User: A phenylalanine on one of the target's strands sits among side chains from a minibinder's first strand and both its helices. The target is an ABC transporter ATP-binding protein from Bacteroidota, possibly just one domain.

Target sequence: MSSYVRLNFIRALMHDPDILFLDEPTSGLDPVNARILKDIILDQKAKGKTIFITTHNMHDADELCDRISFIVDGELMITETPKKLKLKHGKPKVRVEYSENGRAAKVEEFPIANLGKDSRFLEIVKNCEVISIHSQEASLDEVFIKITGKNLV

Starting binder: RDYYILPMNPGAMVEAARAAKELVEEGIINPVVIIIPGSPEDIPEVTEEELFEELDELAELVLRKRRQ

In silico complex, binder last:
């Protein structure tokens, strides 16, 4: 199935269309074929083609698209760049890896907002062996759920 | 046709095309635009004829805007 979709896409590109409508282009593809297809899409984008993609894969949307529109029940909810969506609607997190009394490492996540007032975070930093602290950008999955109130399929 | 389509769900593509017309009217035709539908059960069934009608309209609008 996945090879069939990729083959048809490649054949169509031989006609050099100005506009591409791609409905779930990576759905059902293994990671290798998905990477190949995404690279082809990026090449077409670099050539100035107009490309409209539908997808439930937010990592693909983040990689491929300059602007993302969320549509629910036929309604356009928002259209913005992936970066602005994450900044305006995301809740960035801090991921802490730590050890307690020489035990196996544990991982906990905390909202970055008001981090200095989070008693559990402060307790870990004060009383445990902190192995690493990393900030994490909000995912588009989280943003989609926040804006639409629906879970991704 | 001056476009290629890879349809998996015609209803999703029709919803995407309708939303994309709004974006194109605002001048958003380059770079890539993505439209992410909700769950498959929320997507109405459409005929193939309805799909191509919507896509033809969108394509005509895109080509007109590219000339401007």
């Amino acid at each position: 199935m996945s090879s069939y979709v990729r083959l048809n896409f490649i054949r169509a590109l031989m006609h050099d269309p100005d506009i591409l409508f791609l409905d779930e282009p990576t759905s059902g593809l293994d990671p290798v074929n998905a990477r190949i297809l995404k690279d082809i899409i990026l090449d077409q984008k670099a050539k100035g083609k107009t490309i409209f993609i539908t997808t439930h894969n937010m990592h693909d949307a983040d990689e491929l698209c300059d602007r993302i529109s969320f549509i629910v029940d036929g309604e356009l909810m928002i259209t913005e760049t992936p970066k602005k969506l994450k900044l305006k609607h995301g809740k960035p997190k801090v991921r802490v890896e730590y050890s307690e009394n020489g035990r196996a490492a544990k991982v906990e996540e905390f909202p970055i907002a008001n981090l200095g007032k989070d008693s559990r975070f402060l307790e870990i930093v004060k009383n445990c062996e902190v192995i690493s602290i990393h900030s994490q950008e909000a995912s588009l999955d989280e943003v989609f759920i926040k804006i639409t109130g629906k879970n991704l399929v | 046709r001056d476009y290629y389509i890879l349809p998996m769900n015609p209803g999703a593509m029709v919803e995407a095309a309708r939303a994309a017309k709004e974006l194109v009217e605002e001048g958003i035709i380059n770079p890539v635009v993505i439209i992410i539908p909700g769950s498959p059960e929320d997507i109405p069934e459409v005929t193939e004829e309805e799909l191509f009608e919507e896509l033809d309209e969108l394509a005509e609008l895109v080509l007109r805007k590219r000339r401007q």

How do they fit together?

Model: All structures and outcomes here are computed, so experiments might show different effects on binding. That phenylalanine is target Phe21. The binder's first strand pairs with the strand carrying it, while the binder's helices also cover target Phe52.

User: What happens when the binder takes Leu23 to Phe and Asp42 to Asn?

Model: The mutant is about level by the score, so the starting design stays. Position 23, in the first helix, trades target Thr79 for Phe52. Loop residue 42 swaps a like-charge encounter with target Asp73 for a hydrogen bond, which looks helpful, yet the pair brings no net gain.

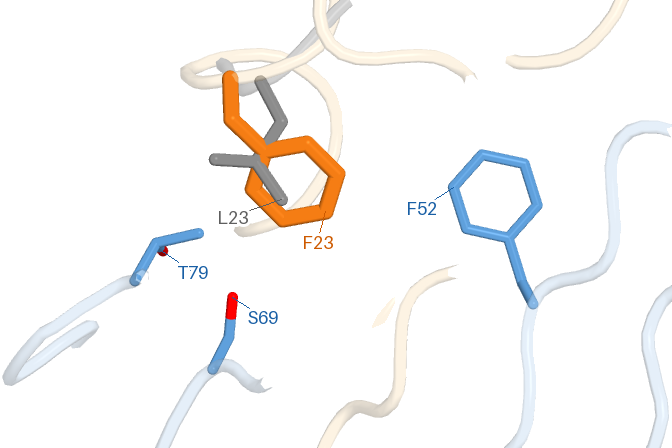
Leu23 to Phe near target Phe52 and Thr79, with the old side chain gray, the new one orange and target residues blue. In every panel, a dashed line is a polar contact in that particular model; the discussion ignores those that don't recur across predictions.

User: And Met8 to Arg with Pro10 to Lys?

Model: This is superior by the score and becomes the best design so far. Loop residue Met8 touches only target Asp23, whereas arginine also hydrogen-bonds to the backbone of target Asp23, Glu24, Pro25 and Ser27. Arginine suits exposed carbonyls, a plausible explanation. Position 10 makes no lasting contact either way, but its contribution cannot be separated.

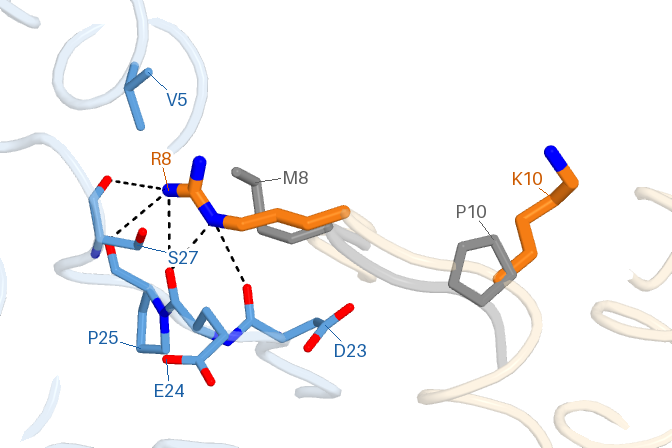
Met8 to Arg and Pro10 to Lys, with target Asp23, Glu24, Pro25 and Ser27.

User: What about Leu55 to Gln and Val62 to Leu in the second helix?

Model: By the score, that is far inferior to the best design so far. Position 55 still meets target Phe21, and 62 still meets target Ile19, Thr50 and Phe52, but binder Leu63 loses target Ile19. A polar amide may suit this greasy surface poorly, or the larger leucine may shift the helix.

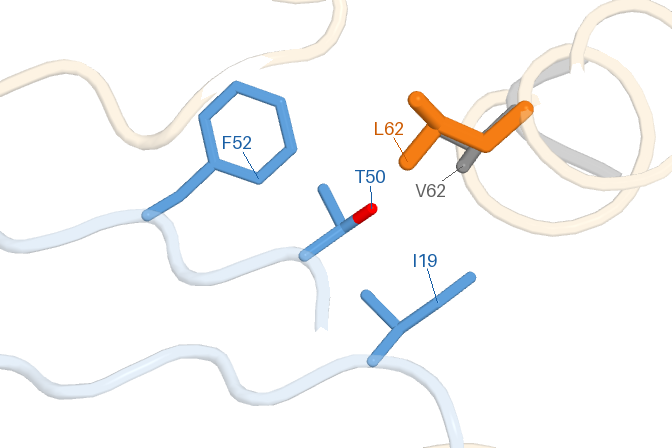
Val62 to Leu beside target Ile19, Thr50 and Phe52.

User: Further along that helix, Arg66 to Ile?

Model: The score is essentially unchanged, and arginine stays. Hydrogen bonds to the backbone of target Asp18 and Gly48 give way to a glancing contact with Thr50, suggesting that they contribute little.

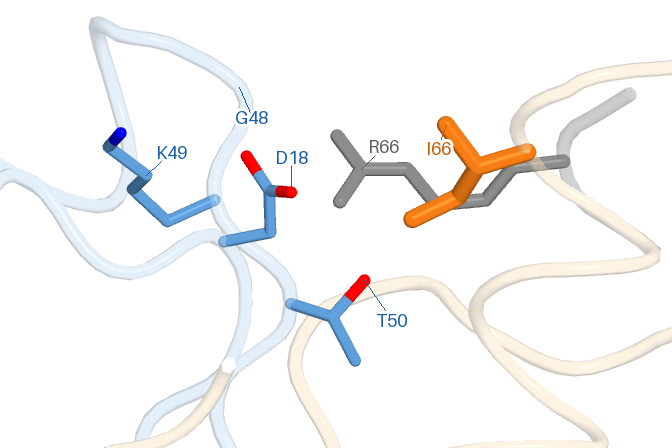
Arg66 to Ile near target Asp18, Gly48 and Thr50.

User: How do Arg8 to Glu, Leu23 to Met and Leu55 to Ile fare?

Model: They are inferior by the score and are dropped. Glu8 keeps only the main-chain hydrogen bond to target Asp23 and brings negative charge to an acidic loop. That may be the cost, though Met23 also exchanges target Leu76 for Ser69, and Ile55 presents a different shape to target Phe21.

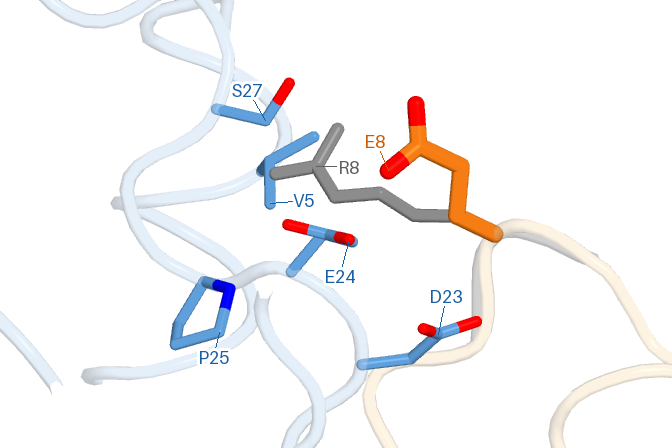
Arg8 to Glu beside target Asp23, Glu24, Pro25 and Ser27.

User: What of Met13 to Phe, Ala16 to Leu and Ala19 to Val?

Model: The score rates this mutant inferior. Phe13 adds target Leu22 and Thr54 to its contacts, Leu16 settles against the same threonine, and Val19 keeps target Ile71 and Leu76. The added contacts do not explain the decline; perhaps the first helix lacks room for so much bulk.

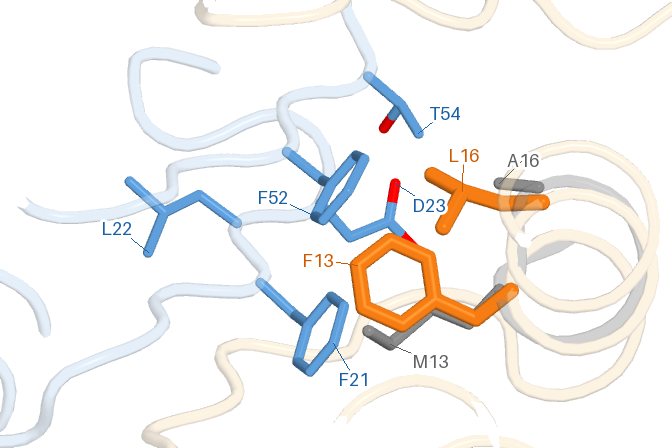
Met13 to Phe and Ala16 to Leu near target Phe21, Leu22, Asp23 and Thr54.

User: And Pro37 to Arg, in the loop after the second strand?

Model: It roughly ties by the score, so proline remains. Packing against target Val72 and Phe144 gives way to a backbone hydrogen bond to His56, while binder Val32 trades strand pairing for packing. Gains and losses may cancel.

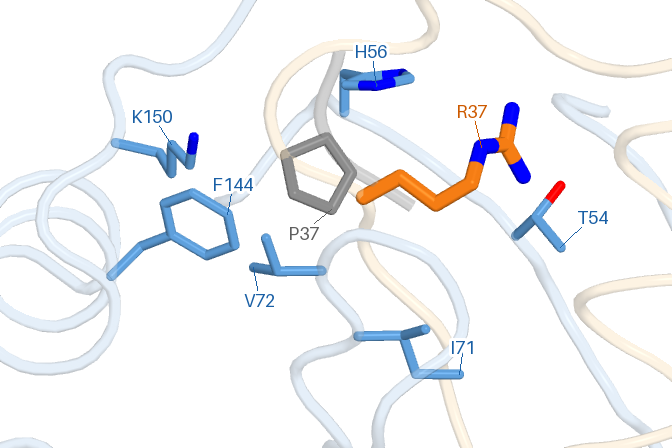
Pro37 to Arg near target His56, Val72 and Phe144.

User: What about Tyr3 to Ala and Val32 to Phe, one in each strand?

Model: This mutant is far inferior by the score. Ala3 bonds to the backbone of target Ile19 but lacks the ring that covers Ile19 and Phe21, and binder Tyr4 loses target Phe9 and Pro17. Phe32 keeps its strand pairing and its contact with target Phe52, adding Arg67. Lost aromatic packing is a likely cause, though the bulk at 32 could also matter.

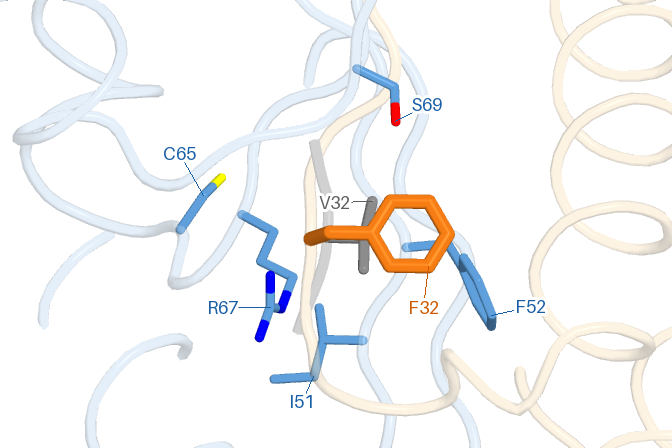
Val32 to Phe beside target Ile51, Phe52 and Arg67.

User: How about Val24 to Thr with Ile28 to Thr?

Model: The pair comes out inferior by the score. Helix position 24 still grazes target Phe52 and loop position 28 still rests on target Arg67, while binder Val33 loses target Ile68. With contacts so similar, one guess is that the hydroxyls disturb the binder's own hydrophobic packing.

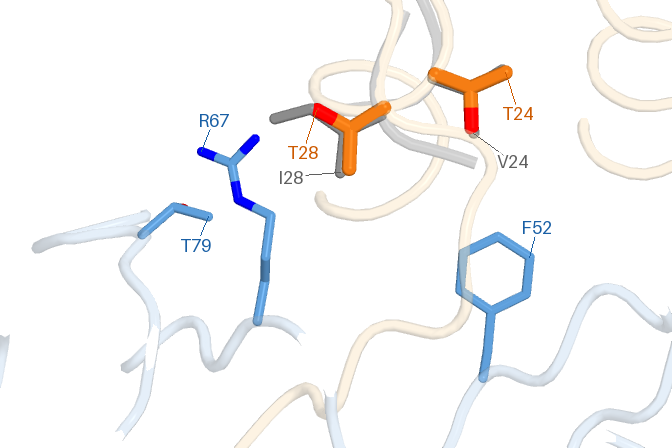
Val24 to Thr and Ile28 to Thr near target Phe52, Arg67 and Thr79.

User: And Ala20 to Gln, Ile34 to Leu and Leu58 to Thr?

Model: The score hardly moves, and none is kept. Gln20 reaches target Phe21 as well as Phe52, Leu34 touches target Ser69 as well as Ile71, and Thr58 stays on target Phe21. Some polarity seems tolerable around these rings.

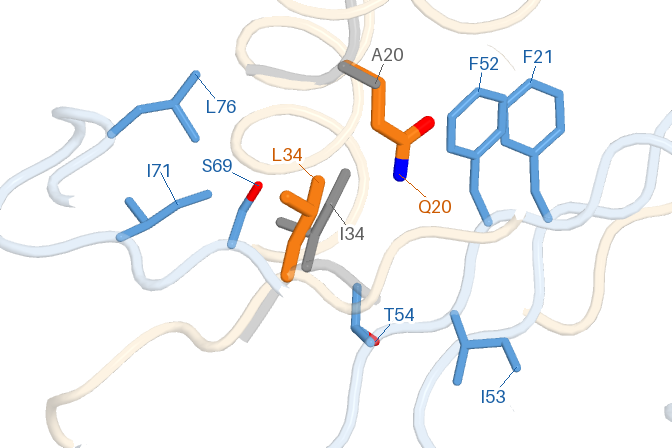
Ile34 to Leu and Ala20 to Gln with target Phe21, Phe52, Ser69 and Ile71.

User: What do Asp2 to Arg, Asn9 to Lys and Ala16 to His do?

Model: They make a design that is inferior by the score. Arg2 extends backbone pairing from target Asp18 to Ile19, and His16 leans on target Thr54. However, Lys9 loses the backbone hydrogen bond to target Asp23, and binder Ile28 and Ile35 lose contacts too. No single replacement can be blamed.

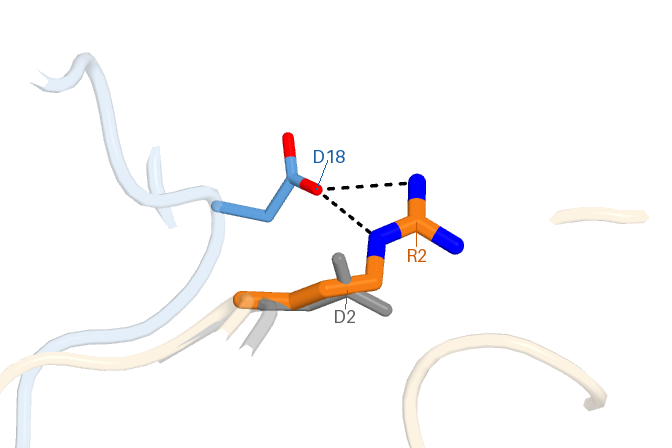
Asp2 to Arg beside target Asp18.

User: What about Pro31 to Thr in the second strand?

Model: Superior by the score, it joins Arg8 and Lys10 in the best design so far. Proline touches target Lys45 and pairs with Asp66. Threonine keeps both, adds backbone pairing with target Arg67, and nestles against target Ile51 and Cys65. Unlike proline, it has a backbone NH and favors strands, which probably helps it pair.

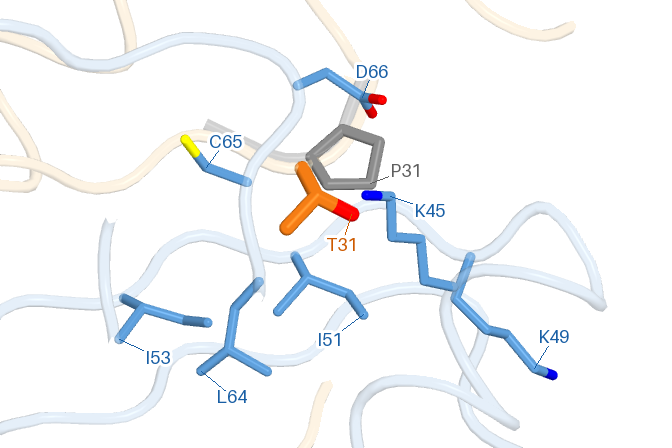
Pro31 to Thr among target Lys45, Ile51, Cys65 and Asp66.

User: And next door, Asn30 to Asp?

Model: It is on a par by the score and is not adopted. Still resting on target Asp66, this loop residue gains a salt bridge with target Arg67 and backbone pairing with Ile51. Repulsion from Asp66 may offset those gains.

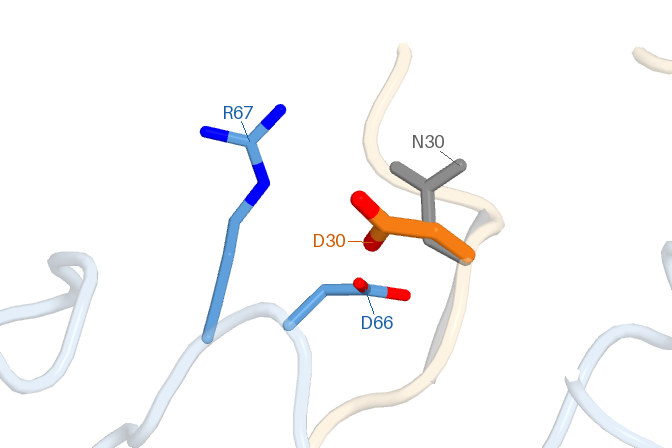
Asn30 to Asp near target Asp66 and Arg67.

User: How does Ala17 to Arg with Ile34 to Tyr compare?

Model: By the score it is far inferior. Position 17 has no stable target contact in either form. Tyr34 keeps target Ile53 and Ile71 and adds Phe52, Thr54 and Thr55, while binder Glu22 loses target Leu76. The contacts offer no clear explanation; the ring may crowd the interface, or arginine may upset the binder's fold.

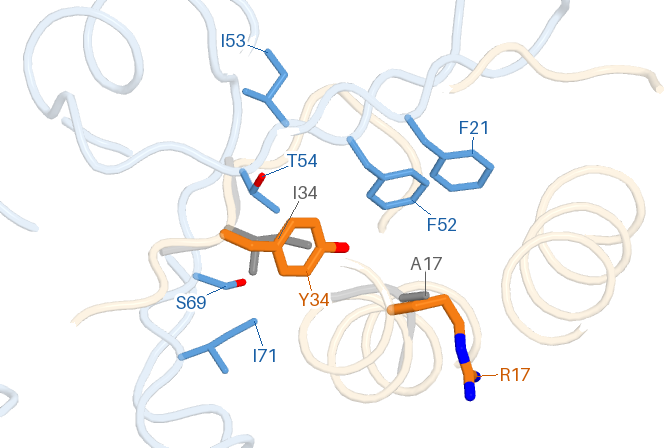
Ile34 to Tyr and Ala17 to Arg with target Phe52, Thr54 and Ile71.

User: And Ser39 to Ile?

Model: That replacement is inferior by the score. Serine brushes target Val153, whereas isoleucine finds no steady partner, and binder Ile36 loses its hold on target His56 and Ile71. A branched, greasy side chain may reshape this loop.

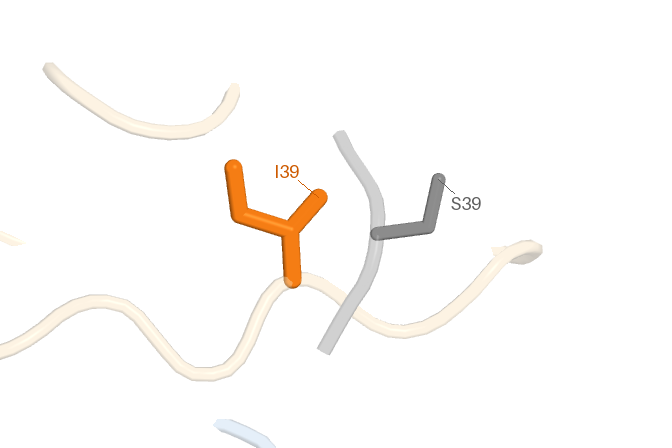
Ser39 to Ile, with the old binder laid onto the new pose and no target residue close enough to draw.

User: What about Ala12 to Arg, Asn30 to Asp and Val33 to Ala?

Model: This mutant is superior by the score, and all three are kept. Arg12, in the first helix, forms a salt bridge with target Asp23, where alanine has no lasting contact. Asp30 again bridges to target Arg67. Ala33 keeps its strand pairing and trades target Ile53 for Ile68. Since Asp30 alone changes little, the gain plausibly involves Arg12, Ala33 or the combination.

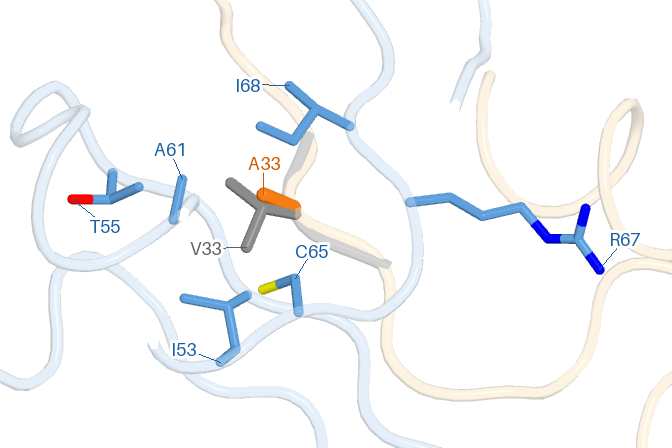
Val33 to Ala among target Ile53, Ala61, Cys65 and Ile68.

User: Which design is best overall?

Model: That last mutant, carrying Arg8, Lys10, Arg12, Asp30, Thr31 and Ala33. It is far superior to the start by the score, with a confidently predicted interface.

Final binder: RDYYILPRNKGRMVEAARAAKELVEEGIIDTVAIIIPGSPEDIPEVTEEELFEELDELAELVLRKRRQ

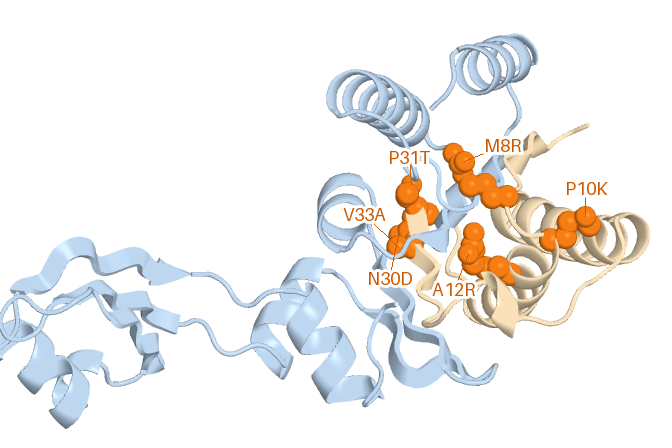
The whole final complex, target pale blue and binder pale orange, with side chains that differ from the start as orange spheres.

User: So what does this target want from a binder?

Model: The predictions favor backbone pairing through both binder strands, backed by hydrophobic packing. The first strand uses aromatic Tyr3 and Tyr4 and aliphatic Leu6. The second favors threonine over proline at 31, followed by small or medium aliphatic residues at 32 to 35. Binder Met13, Leu55, Leu58 and Val62 cover the patch formed by target Ile19, Phe21 and Phe52, and arginines at binder positions 8 and 12 appear to suit the acidic loop around target Asp23.

The predictions disfavor isoleucine at binder position 39. Less certainly, because these replacements come in groups, they argue against an acid at 8, losing the ring at 3, large aromatics at 32 or 34, extra bulk across 13, 16 and 19, and polar residues at 24, 28 or 55.